# Shaping a nanobody against an Aspergillus cyanovirin-N domain protein

A surface of small and polar residues poses a hard chemical problem: it offers little greasy area to bury, and every hydrogen bond must compete with water. The site considered here, on a cyanovirin-N domain-containing protein from Aspergillus, is such a surface.

Target: MSFQDSACNIYLDSDPGDTDRKTSLSATCNNDQGTGMTSQLKLDEALGNQDGRFSWDGQNFSNTARNVRLGMEQREPVLHAELKNESGEYTGSDTQLGEHVGNVDGQLRWNS

Starting nanobody: EVQLVESGGGLVQAGGSLRLSCVASGIIFEDASLAWYRQPPGNERDWVATIQGERLFYADSVKGRFTVSRDNAKNTLYLQMNSLEPEDTATYYCWDQRDNIWGQGTLVTVSS

Structure prediction before any mutation:
């Protein structure tokens, strides 16, 4: 189910200086025929910020984030960011993308 | 310092085979995400194949004809190219994703 087991070239496609503050996950994913397909998934469509912590039932986390980066820990893609809490302070938060993102025939997709 | 040096290019007739080598220094070879790209004359650089650990990724245009592999003891990335076609004519580059380092390229010309 986790996309990273059948993908390479995994990175974040975002510009922290851009006023649109968008974060996309990009990867080259093998399809069912073994052909590598480049795919992107807009993380802001399903990922938000609730009081300084990532929230998977939200959206637009990038608008209140800084230092957004992707780490690969034990082959698990972990999203890290500092997220603005209700007091206006940035707090560190992380979340594992592999539980929420899969590869369906060469395309990044949300799991369920 | 990371360095990648390609070799093995040359002139070959259609239907023929070539094996390209890319010798790497200054990287932890076993952990590397290494790729082959090619740039046909007058065109943009196209992705060909990637090896990351035991996982292999191929572009549709080369799947079934090209095989990427590596020899960790020799720090060498290989591209075995079989059933070559004139459309495979290009300068072939190896690429280290982590360091964003390219080799100098090796020219492959496939005559009809």
């Amino acid at each position: 189910m986790s996309f990273q087991d059948s993908a390479c070239n995994i990175y974040l496609d975002s510009d922290p200086g851009d006023t649109d503050r968008k974060t996309s996950l990009s990867a080259t994913c093998n399809n069912d025929q073994g052909t590598g397909m480049t795919s992107q998934l807009k993380l802001d469509e399903a990922l938000g910020n609730q009081d300084g912590r990532f929230s998977w039932d939200g959206q637009n986390f990038s608008n209140t984030a800084r230092n957004v980066r992707l780490g690969m820990e034990q082959r698990e893609p972990v999203l890290h960011a500092e997220l603005k809490n209700e007091s206006g302070e940035y707090t560190g938060s992380d979340t594992q993308l592999g539980e929420h993102v899969g590869n369906v025939d060469g395309q990044l997709r949300w799991n369920s | 310092e990371v360095q990648l040096v390609e070799s093995g290019g040359g002139l070959v007739q259609a239907g023929g085979s070539l094996r390209l080598s890319c010798v790497a220094s200054g990287i932890i070879f076993e952990d590397a995400s290494l790729a082959w790209y090619r740039q046909p004359p007058g065109n943009e650089r196209d992705w060909v194949a990637t090896i990351q650990g035991e996982r292999l990724f191929y572009a549709d245009s080369v799947k079934g004809r090209f095989t990427v592999s590596r020899d960790n003891a020799k720090n060498t990335l290989y591209l075995q190219m079989n059933s070559l076609e004139p459309e495979d004519t290009a300068t072939y580059y190896c690429w280290d994703q982590r360091d964003n380092i390219w080799g100098q390229g090796t020219l492959v010309t496939v005559s009809s």

All structures and outcomes come from a prediction model's assessment of the interface, with nothing measured by experiment. Numbering is sequential along each chain and follows no antibody scheme. Replacements are always in the binder, and each variant is built from and compared with the best design so far.

## Tyr58Met

Q: Binder Tyr58, in CDR2, makes a backbone-to-backbone hydrogen bond with target Gly36. What does methionine do here?

A: The variant ranks lower, with no reliable pose. Although the bond uses the backbone, the ring may help position it.

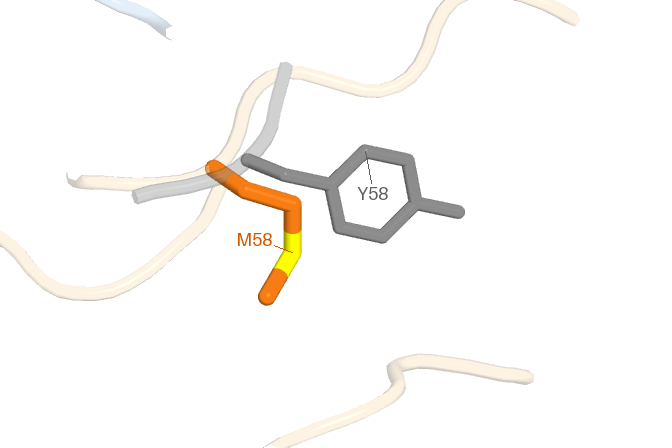
Tyr58Met, with the old side chain gray and the new orange; target residues, blue in close-ups, are too distant to appear. Only one of the repeated predictions is pictured each time, with dashes for its possible hydrogen bonds; the text follows the consensus of the predictions, so the two can differ.

## Leu56Ile/Tyr58Trp

Q: The backbones of binder Leu56 and Tyr58 bond to target Asn30 and Gly36, respectively. What if both side chains change?

A: The predicted effect is negative, and the binder cannot be placed with confidence. Either replacement might disturb this stretch of backbone.

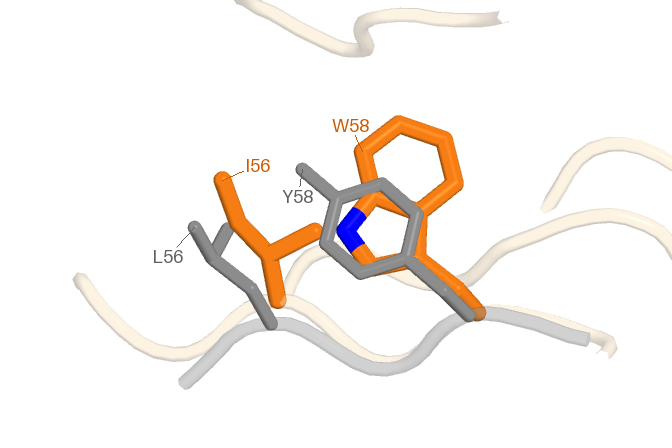
Leu56Ile/Tyr58Trp, with no target residue near enough to draw.

## Asn100Asp

Q: Binder Asn100, in CDR3, has no lasting target contact. Does a negative charge matter here?

A: The ranking is about level, so the starting design stays. Asp100 is also unengaged, which probably explains this, although binder Arg55 now touches target Asp5.

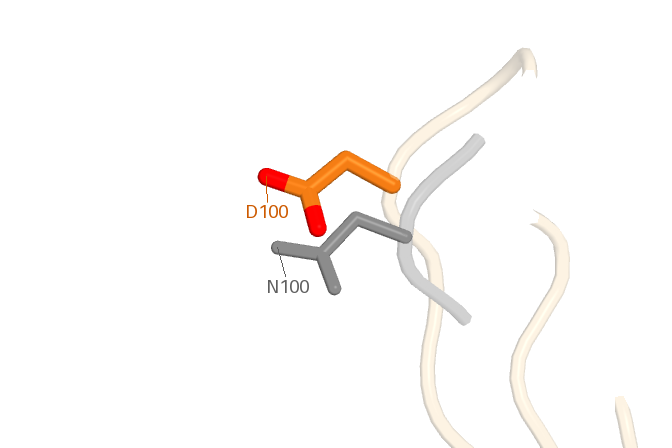
Asn100Asp, with no target residue in range.

## Tyr58Gln

Q: How does polar glutamine fare in place of binder Tyr58, the backbone partner of target Gly36?

A: It is expected to reduce affinity, and no dependable pose emerges. As with methionine, a flexible chain seems a poor substitute for the ring.

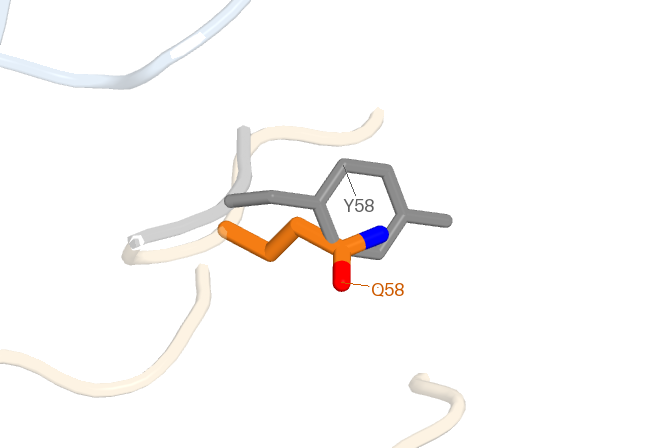
Tyr58Gln, with no target residue close enough to show.

## Arg55Lys/Tyr58Phe

Q: Binder Arg55 bonds to the backbone of target Gln4, and Tyr58 to that of target Gly36. What follows from conservative replacements at both?

A: The predicted effect is neutral, and neither is kept. Lys55 touches target Asp5 and bonds to its backbone, while binder Gln52 gains a bond to the backbone of target Ala7. Phe58 preserves the backbone pairing, suggesting that the hydroxyl is dispensable.

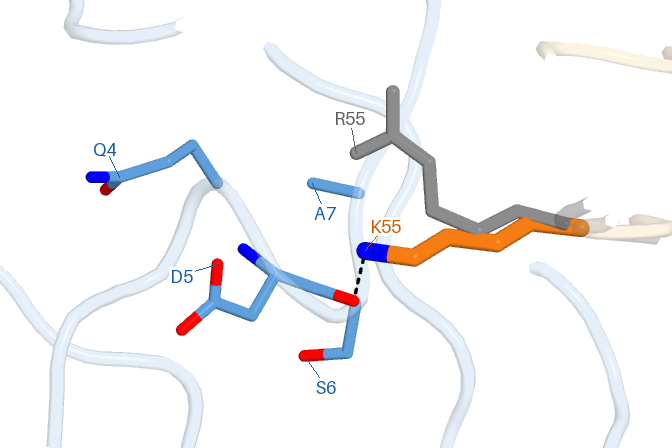
Arg55Lys beside target Gln4, Asp5, Ser6 and Ala7.

## Arg55Gln

Q: What if binder Arg55, bonded to the backbone of target Gln4, becomes uncharged glutamine?

A: This variant ranks far higher and becomes the best design so far. Gln55 bonds to the backbone of target Asp5, while binder Gln52 bonds to that of target Ala7 and rests against target Cys8. The lysine variant makes similar bonds without benefit, so shorter reach or loss of charge may be what counts.

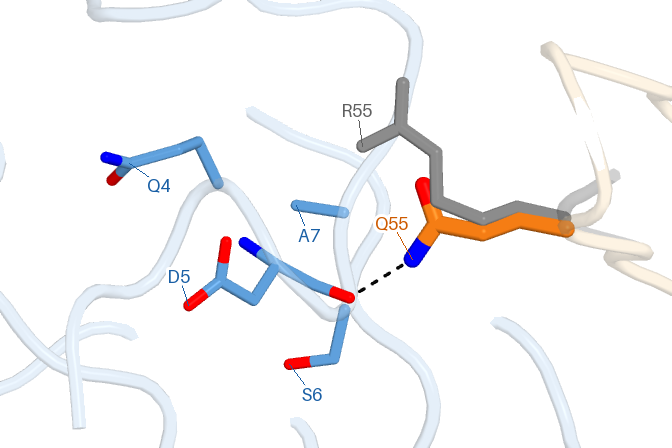
Arg55Gln with target Gln4, Asp5, Ser6 and Ala7.

## Phe57Ile

Q: Binder Phe57 lies against target Ser6, Ala7, Cys8 and Asn30. How does isoleucine compare?

A: It is expected to reduce affinity sharply, and the pose becomes uncertain. The smaller side chain may leave this patch underfilled.

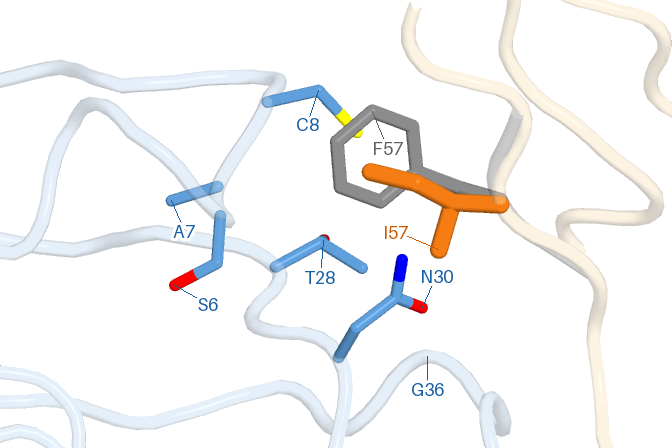
Phe57Ile laid onto the earlier pose, near target Ser6, Ala7, Cys8 and Asn30.

## Gln52Met

Q: Binder Gln52 bonds to the backbone of target Ala7 and touches target Cys8. What does methionine change?

A: The variant ranks lower. Met52 keeps the Cys8 contact but loses the hydrogen bond, a plausible cost in this setting.

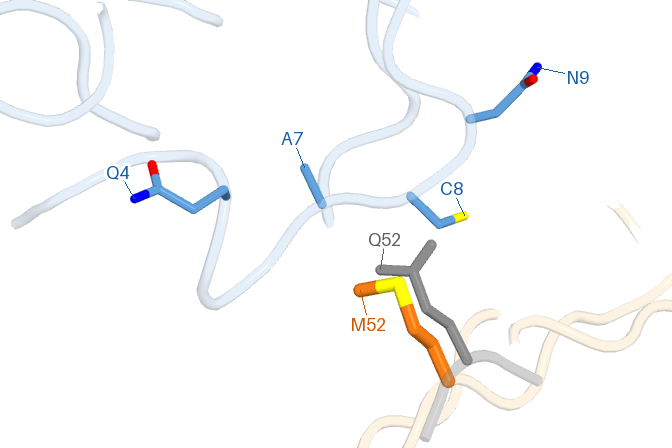
Gln52Met with target Gln4, Ala7, Cys8 and Asn9.

## Phe29Asp

Q: Binder Phe29, in CDR1, makes no consistent target contact. What happens with aspartate?

A: Predicted affinity hardly moves, and the replacement is not kept. Binder Lys63 bonds to the backbone of target Gln33, but Asp29 finds no steady partner, probably because none is within reach.

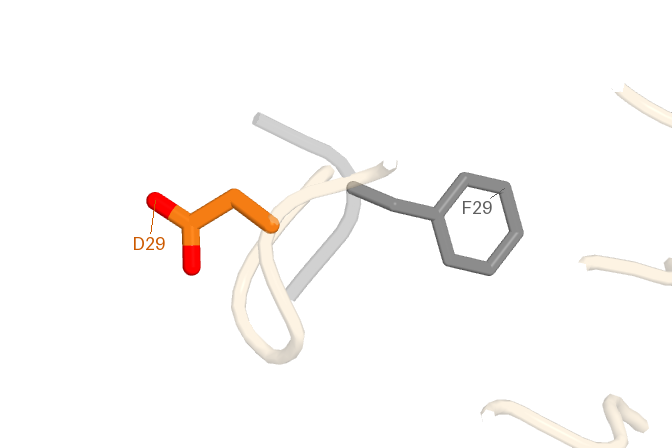
Phe29Asp, with no target residue near enough to draw.

## Gln52Met/Phe57Ile

Q: Binder Gln52 contacts target Ala7 and Cys8, and Phe57 covers both plus target Ser6 and Asn30. What happens when their replacements are combined?

A: The predicted effect is positive, and both are carried forward, although each ranks lower alone. The pose shifts: Met52 meets target Asp5, and Ile57 sits against target Ala7, Cys8 and Asn30. In the binder framework, Tyr37 gains a hydrogen bond to target Asn9 and Trp47 reaches target Cys8. Binder Gln55 trades its bond to target Asp5 for contact with target Ser6. The pair seems to permit a fit that neither replacement supports separately.

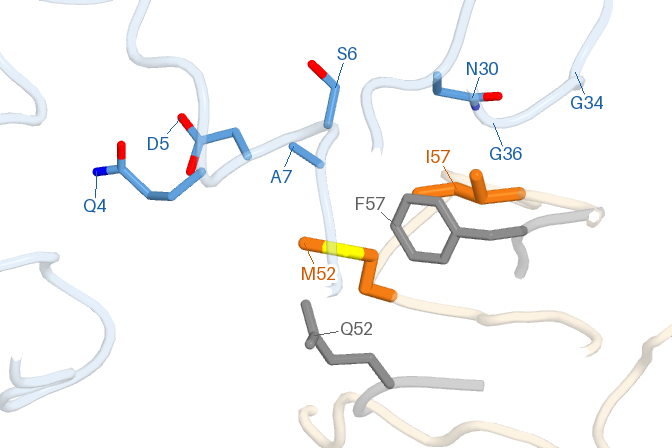
Gln52Met/Phe57Ile near target Asp5, Ser6, Ala7 and Asn30.

## Asp31Gly/Thr50Ala/Ile57Asn

Q: Binder Asp31 grazes target Arg75, Thr50 touches target Cys8, and Ile57 meets target Ala7, Cys8 and Asn30. What comes of changing all three?

A: The variant ranks far lower and has no trustworthy pose. Lost nonpolar packing around target Cys8 is a possible cause, but no single replacement can be blamed.

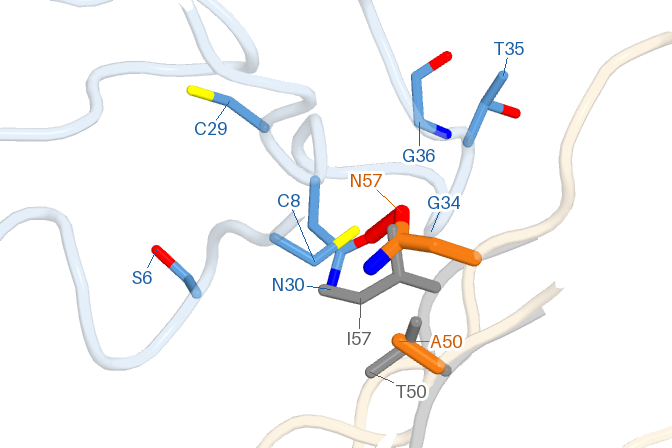
Thr50Ala/Ile57Asn near target Ser6, Cys8, Asn30 and Gly36.

## Tyr58Trp/Gln97Pro

Q: Binder Tyr58 now pairs with the backbone of target Gly34 and Gly36, while binder Gln97 has no stable contact. How do tryptophan and proline fare?

A: The predicted effect is strongly negative, with no reliable placement. The larger ring, a proline constraint on CDR3, or both could be responsible.

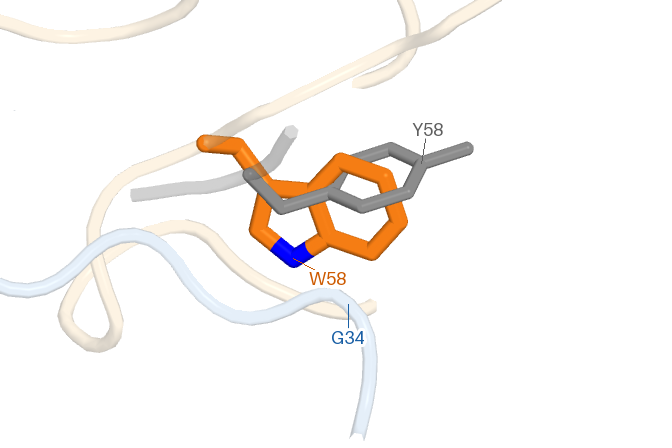
Tyr58Trp beside target Gly34.

## Phe29Asp/Arg98Asp/Asn100Arg

Q: Binder Phe29, Arg98 and Asn100 all lack steady target contacts. What does redistributing charge among them do?

A: It is expected to enhance affinity, and all three replacements are kept. Asp29 and Asp98 form salt bridges with target Arg75, binder Met52 gains contact with target Ser6, and Arg100 has no steady partner. Charge pairing is the likely benefit, though individual contributions are not separated. The shifted pose may explain why Asp29 now finds a partner.

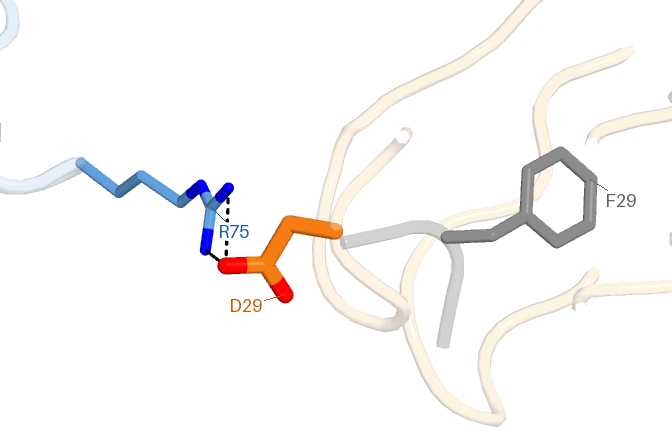
Phe29Asp beside target Arg75.

## Ile57Glu/Tyr58Trp

Q: Binder Ile57 touches target Ala7 and Asn30, and Tyr58 pairs with target Gly34 and Gly36. What if they become glutamate and tryptophan?

A: This variant ranks much lower, and its pose is unresolved. Burying a charge at 57 could be costly, and tryptophan may be too bulky at 58.

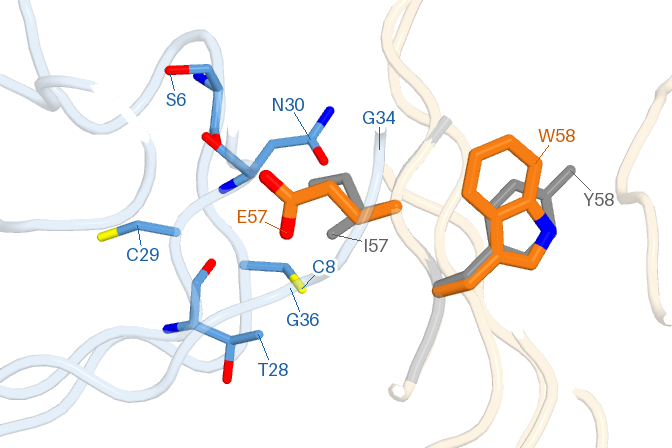
Ile57Glu/Tyr58Trp laid onto the earlier pose, near target Cys8, Asn30, Gly34 and Gly36.

## Met52Gln

Q: Binder Met52 rests on target Ser6 and Ala7. What does restoring glutamine do?

A: It is expected to reduce affinity greatly, and no convincing pose is found. This recreates the earlier Gln52 and Ile57 combination, suggesting that isoleucine depends on Met52.

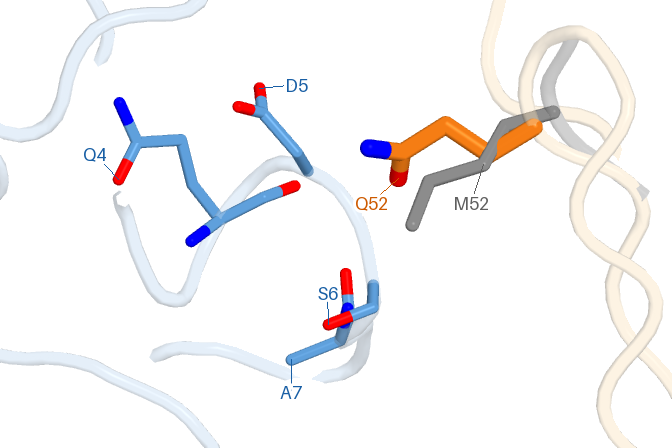
Met52Gln laid onto the earlier pose, with target Gln4, Asp5, Ser6 and Ala7.

## Gln55Met/Tyr58His

Q: Binder Gln55 touches target Ser6 and hydrogen-bonds to target Asn30, while Tyr58 pairs with target Gly34 and Gly36. How do methionine and histidine compare?

A: The predicted effect is negative. Met55 touches both of glutamine's partners without the hydrogen bond, and His58 keeps the backbone pairing. The lost bond may be the cause, though histidine could contribute.

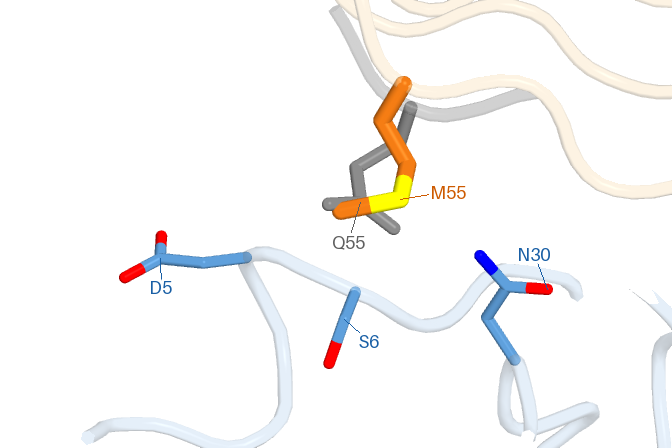
Gln55Met with target Asp5, Ser6 and Asn30.

## Ile57Phe

Q: Binder Ile57 contacts target Ala7 and Asn30. What does restoring phenylalanine do?

A: The variant ranks far lower. Phe57 adds target Ser6 and Cys8 to those contacts, but binder Asp29, Tyr37 and Trp47 lose their links to target Arg75, Asn9 and Cys8, respectively. The ring appears to gain local packing at the expense of the wider fit.

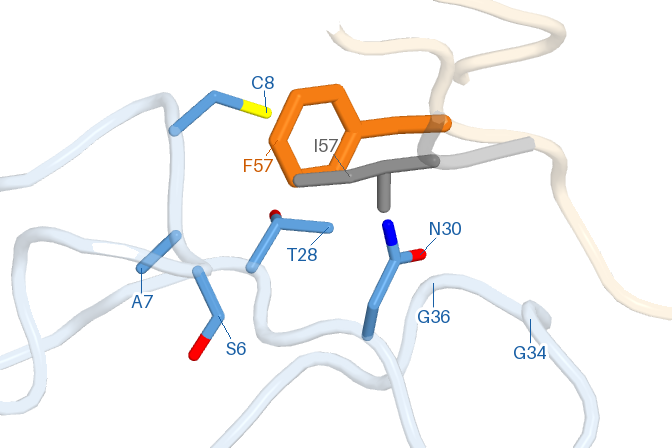
Ile57Phe near target Ser6, Ala7, Cys8 and Asn30.

## Phe29Asp/Gln52Met/Arg55Gln/Phe57Ile/Arg98Asp/Asn100Arg

The best design overall carries these six replacements and ranks far higher than the start.

Final nanobody: EVQLVESGGGLVQAGGSLRLSCVASGIIDEDASLAWYRQPPGNERDWVATIMGEQLIYADSVKGRFTVSRDNAKNTLYLQMNSLEPEDTATYYCWDQDDRIWGQGTLVTVSS

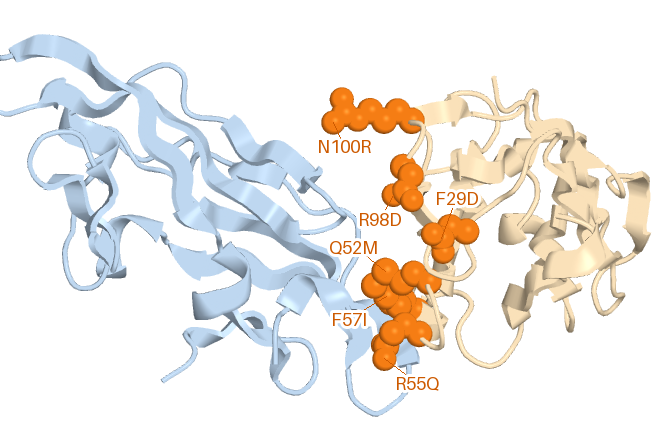
The final complex, with the target pale blue, the binder pale orange and side chains that differ from the start as orange spheres.

The predictions favor an interface centered on the binder's CDR2. Nonpolar Met52 and Ile57 work as a pair over target Ser6, Ala7 and Asn30. At binder position 55, neutral glutamine is preferred and hydrogen-bonds to target Asn30. The backbones of binder Leu56 and Tyr58 engage target Asn30, Gly34 and Gly36, and a tyrosine-sized ring seems to suit position 58.

Around this core, binder Trp47 and Thr50 cover target Cys8, and binder Tyr37, Asp60 and Lys63 meet target Asn9, Thr35 and Gln33, respectively, although none of these positions is varied alone. Acidic side chains at binder positions 29 and 98, introduced together with Arg100, complement target Arg75.

The predictions disfavor separating Met52 from Ile57 and placing flexible chains at 58. Variants with tryptophan at 58 or a polar residue at 57 also rank lower, though always alongside other replacements.